Side-chain swaps in a minibinder for an MmcQ/YjbR family protein

The target was an MmcQ/YjbR family DNA-binding protein from Mucilaginibacter, or possibly one domain of it.

Target sequence: MPNAYQTVNVLKLIRETLLPLPGTREGNRLGDIGFYIQKKLLCLLKADGETLSLYHHDRDILIAANPDIYYITPHFQNYPYVLVRLPLIADEELIPLLINAWKLKANKTQLKAFEMLTKPGA

Starting binder: MSPEERRRRYKRILVKYAPALRAARREVVREARARRRRRGGRRLSRAELRRELARRALEYIKPVASEREFELAKRALAEFLGLLFAIVLARVRA

In silico complex, binder last:
Amino acid sequence: MPNAYQTVNVLKLIRETLLPLPGTREGNRLGDIGFYIQKKLLCLLKADGETLSLYHHDRDILIAANPDIYYITPHFQNYPYVLVRLPLIADEELIPLLINAWKLKANKTQLKAFEMLTKPGA
Amino acid sequence: MSPEERRRRYKRILVKYAPALRAARREVVREARARRRRRGGRRLSRAELRRELARRALEYIKPVASEREFELAKRALAEFLGLLFAIVLARVRA
């Protein structure tokens, strides 16, 4: 059965999640759409519109837990990215992963600002 | 041991028992969905569901792991439970 991805524009979701975060910008990369914090790539929406390359330090766990959604190719063997099959991932699963990629690249000032916005009880 | 080395050990043990983790995920999702349909049944809170995932994963790992590996799996699961739980939560809410 199709998940919520089938009913939501994934590009809009990524933009709404990442662009409000400090330092985040969008750019075109040879037909792919990249999202960056300063000059560092957070994720790359591939031209097929169905594949996201996403910065992540624990991709082995994601792949082990859900190989239908998460994978790598040999090209990514030495880079801390995971490939995501966007039609199969729910928004509720994707959003935290996008924010995590931002957190891994953000500086201390940016992280502090984010924590103030998301502080429990705020 | 460095934090990076510790996390690598944790990841290796969880990958070794990936079939148990996937089985635990499937059962937790199935049970949570069944509770939604039951008259008078309460939906599990996020905290309850997260604890049930951990419990079920360890239940499935224990019979196939040595004592030492099981203790390591407990610590590894504690480290990565948030990541694993996000997958369960998405499946239950979908």

All structures and binding outcomes described here were computed, not measured.

The first step swapped A to Q at position 86, in the binder's third helix, and the design scored above the starting one. The alanine had made no consistent contact with the target, whereas the glutamine lay against the target's P96. Its longer reach probably added some buried surface at the edge of the interface. This design became the incumbent.

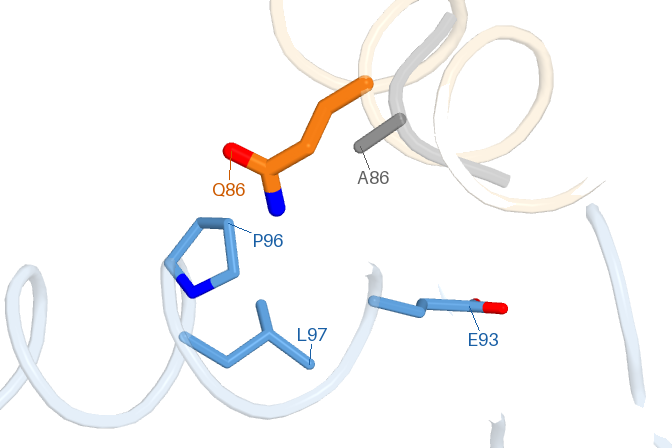
A to Q at position 86, with the old side chain in gray, the new one in orange and the target's E93, P96 and L97 in blue. Dashes in these pictures mark polar contacts in a single prediction; the description keeps to bonds found in a majority of the models.

Next came R to Y at position 7, in the first helix, which was predicted to bind far worse. The arginine had formed a salt bridge with the target's D58, and the tyrosine variant could not be docked with confidence. Tyrosine can donate a hydrogen bond but has no positive charge, which was probably what the aspartate needed.

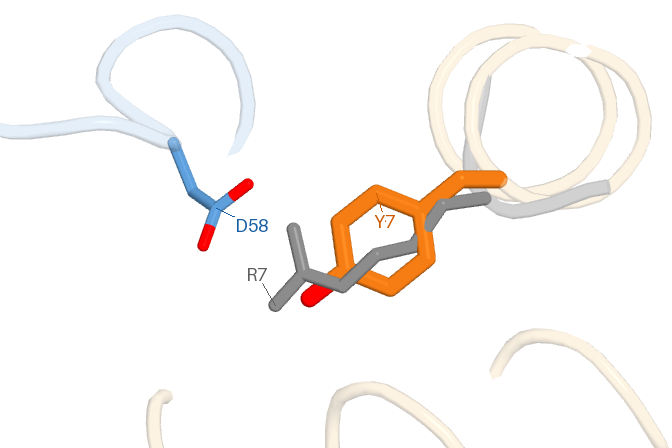
R to Y at position 7, beside the target's D58.

With L to F at position 83, the modelled interface deteriorated sharply. This third-helix leucine had nestled against the target's H56, I61 and L62, and its replacement left the binding mode uncertain. Phenylalanine is also hydrophobic, so the likely trouble was the fit of a larger, rigid ring.

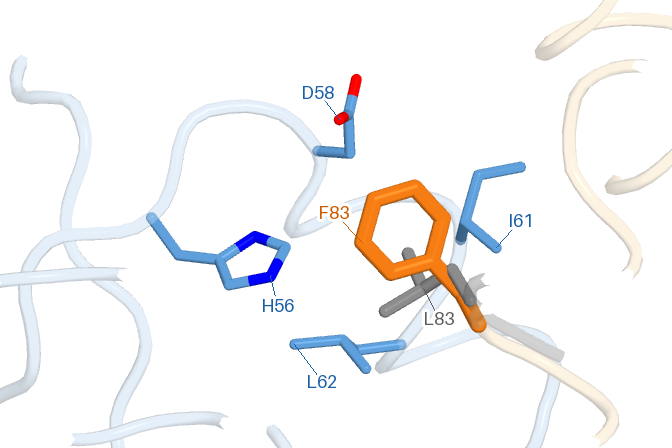
L to F at position 83, with the target's H56, D58, I61 and L62.

The calculation strongly disfavored R to W at position 7. Again the salt bridge to the target's D58 was removed, and no reliable complex emerged. A broader aromatic surface apparently did no more than tyrosine to make up for the charge.

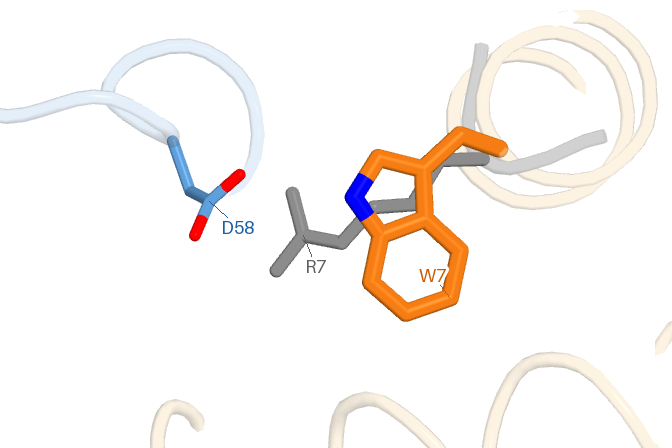
R to W at position 7 near the target's D58, with the variant laid onto the earlier design's pose.

Swapping I to R at position 87, in the third helix, scored far below the incumbent. The isoleucine had rested against the target's E93, so an arginine might have offered a salt bridge, but the variant had no dependable placement. The site may need a compact nonpolar side chain despite the nearby acid.

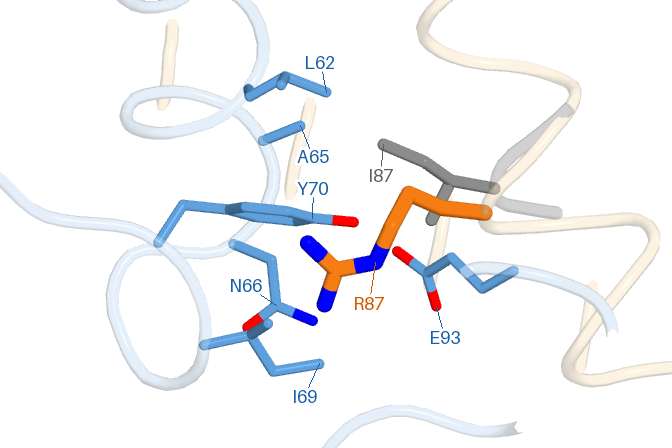
I to R at position 87, overlaid on the earlier pose, with target residues including L62, Y70 and E93.

R to S at position 7 was predicted to be severely damaging. Serine is short and neutral, unable to reproduce the ion pair with the target's D58, and the model lost confidence in the docking. Since a small residue fared like the aromatics, the missing charge was a likelier common cause than crowding.

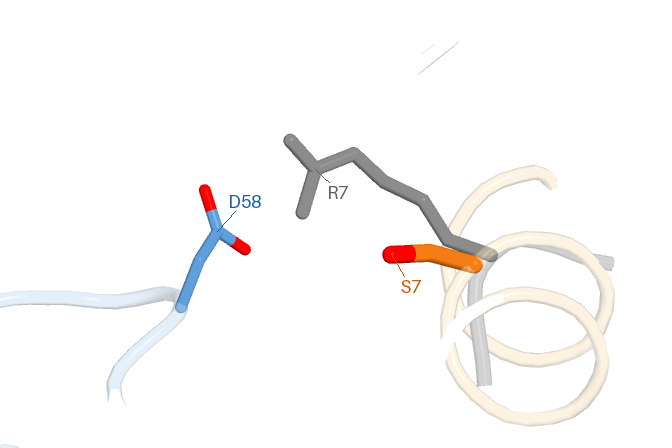
R to S at position 7, with the target's D58.

The step from R to W at position 22 gave a design predicted to bind much worse. From the first helix, the arginine had hydrogen-bonded to the backbone of the target's A64 and leaned on A65 and P67. With tryptophan no convincing arrangement was found, perhaps because a stiff ring system could not follow that surface as a flexible chain did.

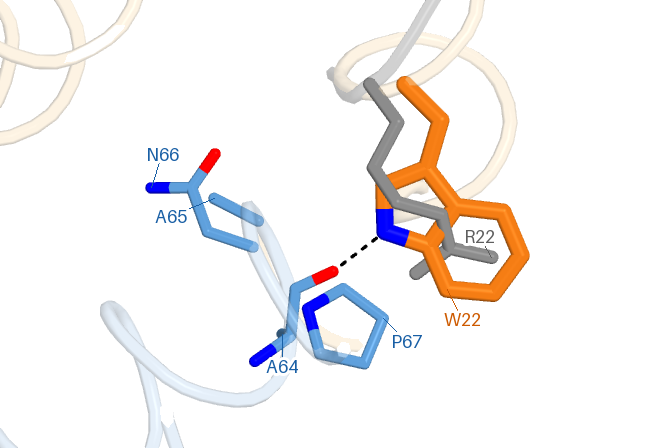
R to W at position 22, beside the target's A64, A65, N66 and P67.

A to L at position 18, one turn earlier in the same helix, also scored far below the incumbent. The alanine had sat directly against the target's A64, and the leucine variant had no trustworthy pose. Two facing alanines suggest a close approach of the helices, with little room for anything longer.

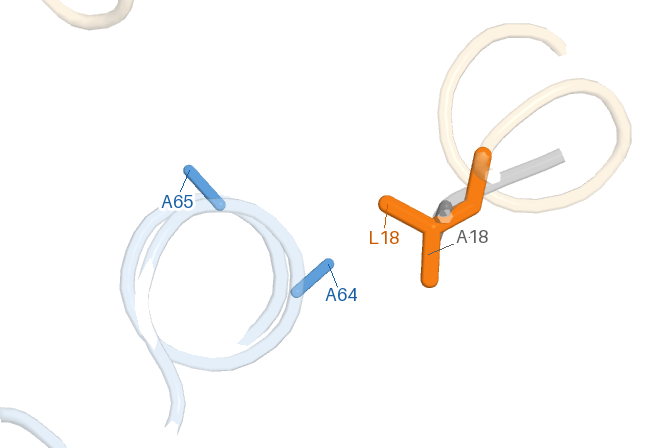
A to L at position 18, facing the target's A64 and A65.

After L to R at position 14, the modelled interface deteriorated badly. This first-helix leucine had made hydrophobic contact with the target's I61, and with arginine the binder's position became uncertain. The swap presumably traded a well-matched nonpolar contact for a charge that was costly to bury.

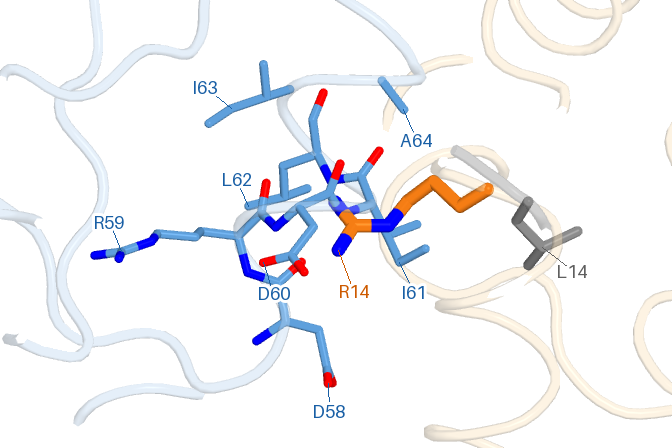
L to R at position 14, overlaid on the earlier pose, with the target's D58 through A64.

A to T at position 90, late in the third helix, was predicted to bind worse. The threonine lay against the target's E92 and E93, just as the alanine had, so the contacts alone did not explain the decline. Its branched side chain may have been a little too bulky there.

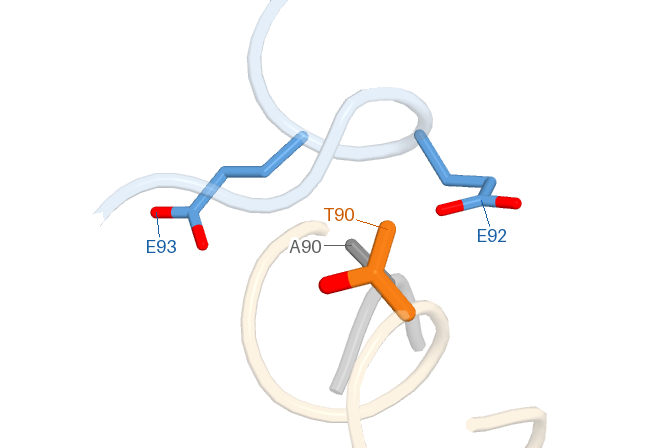
A to T at position 90, beside the target's E92 and E93.

L to A at position 83 was heavily disfavored by the calculation. A methyl group could hardly cover the target's H56, I61 and L62 as leucine had, and the complex was no longer modelled reliably. Taken with the phenylalanine result, this suggested a site sensitive to size in both directions.

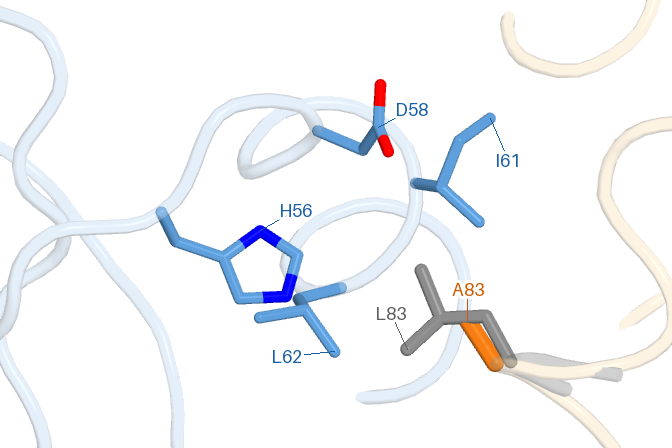
L to A at position 83, overlaid on the earlier pose, with the target's H56, D58, I61 and L62.

With R to Q at position 91, near the end of the third helix, the modelled interface improved greatly. The arginine's salt bridge to the target's E93 in the incumbent gave way to a hydrogen bond from glutamine to the same residue. Elsewhere, the binder's I87 came to rest on the target's L62 and its R25 on the target's N66, while its R22 lost the hydrogen bond to the backbone of the target's A64. The shorter, neutral side chain may have let the helices settle more snugly, outweighing the lost ion pair. The new incumbent carried Q86 and Q91.

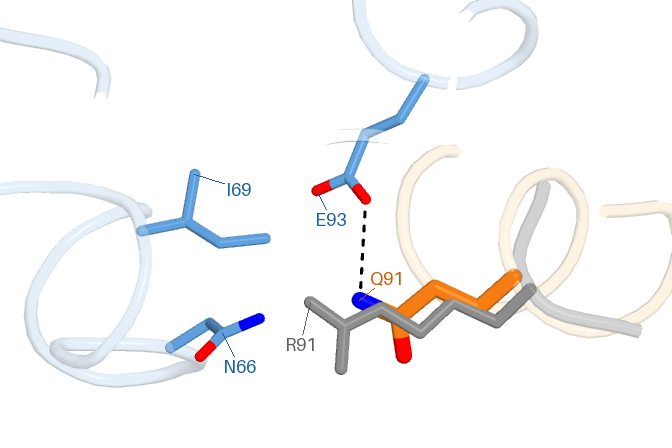
R to Q at position 91, with the target's N66, I69 and E93.

The swap of L to Q at position 83 scored far below that design. Glutamine is near leucine in size, but it brought a polar amide to the site formed by the target's H56, I61 and L62, and the docking became unreliable. The position seemed to require leucine's nonpolar character as well as its shape.

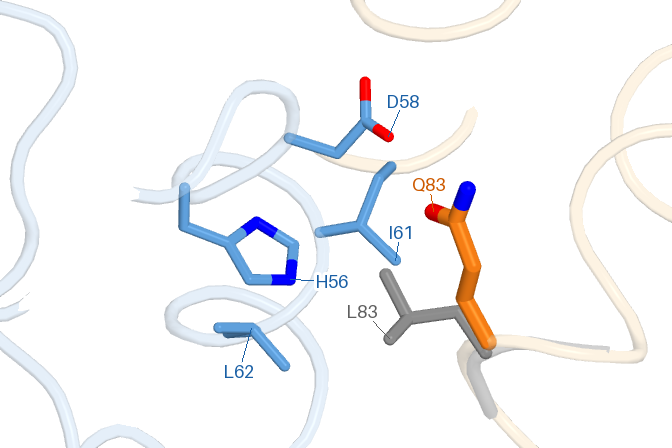
L to Q at position 83, overlaid on the earlier pose, with the target's H56, D58, I61 and L62.

A to G at position 90 was predicted to be advantageous. The binder's alanine had pressed against the target's E92 and E93, whereas glycine only grazed those residues and the target's own A90. Alongside the threonine result, this suggested that less bulk let the end of the helix sit more comfortably. G90 joined the two glutamines in the incumbent.

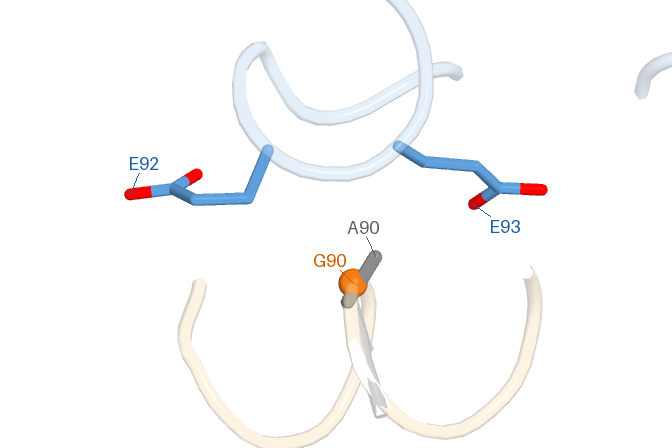
A to G at position 90, beside the target's E92 and E93.

For I to N at position 87, the prediction was much worse binding. The isoleucine by then lay on the target's L62, and the asparagine variant could not be placed with any certainty. Like arginine before it, asparagine probably put a polar group where nonpolar packing was needed.

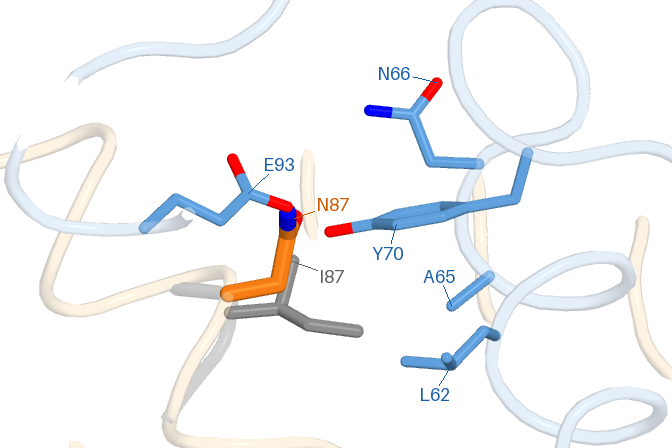
I to N at position 87, overlaid on the earlier pose, with target residues including L62, Y70 and E93.

A to L at position 94, the binder's C-terminal residue, scored below the incumbent. The alanine, just beyond the helix, had brushed the target's A90 and E92, but the leucine found no lasting partner. The binder's R22 regained its hydrogen bond to the backbone of the target's A64, so the contacts offered no clear explanation. An exposed hydrophobic side chain may have been a liability, and the swap was not kept.

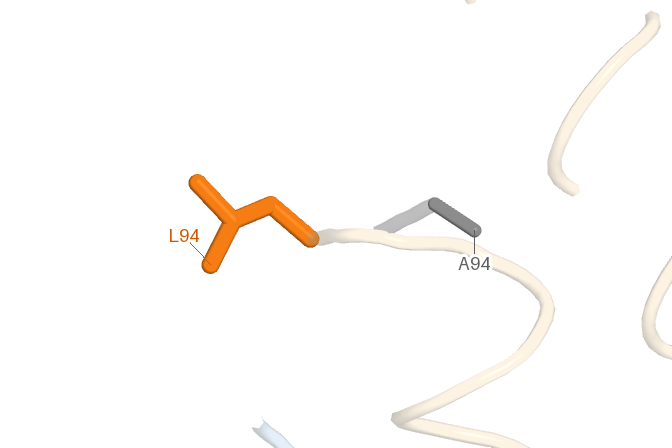
A to L at position 94, with the old binder laid onto the new pose and no target residue close enough to be drawn.

The best design overall combined A to Q at position 86, A to G at position 90 and R to Q at position 91. It was predicted to bind far better than the starting design, with a confidently modelled interface.

Final binder: MSPEERRRRYKRILVKYAPALRAARREVVREARARRRRRGGRRLSRAELRRELARRALEYIKPVASEREFELAKRALAEFLGLLFQIVLGQVRA

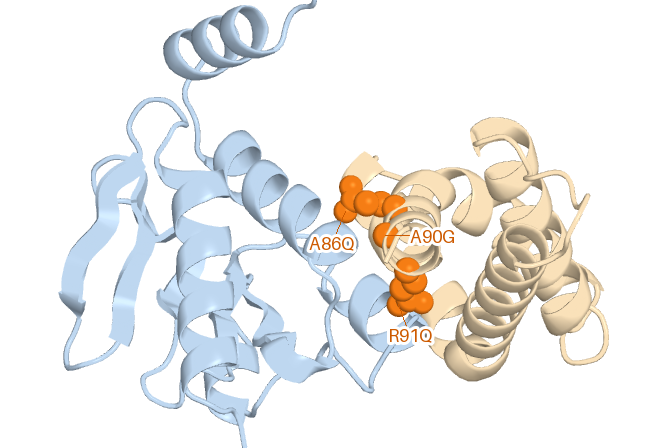
The final complex, with the target in pale blue, the binder in pale orange and the side chains that differ from the start as orange spheres.

For this target, the predictions favored a hydrophobic core around its I61 and L62, supplied by the binder's L14, F80, L83, L84 and I87, although positions 80 and 84 were never varied. Leucine was preferred at 83 over larger, smaller and polar alternatives, and charged or polar replacements at 14 and 87 were disfavored. Beside that core, the target's D58 appeared to want positive charge, provided by the binder's R7 and the untested K11. Further along the first helix, the calculation preferred a small alanine at 18 and a flexible arginine at 22 to bulkier residues.

The predicted gains all came late in the third helix: glutamine at 86 to reach the target's P96, glycine at 90 to leave room by its E92 and E93, and a neutral glutamine at 91 to hydrogen-bond with its E93. The predictions argued against adding bulk at 90, placing a leucine at the C-terminus, or assuming that every acid on the target is best met with an arginine.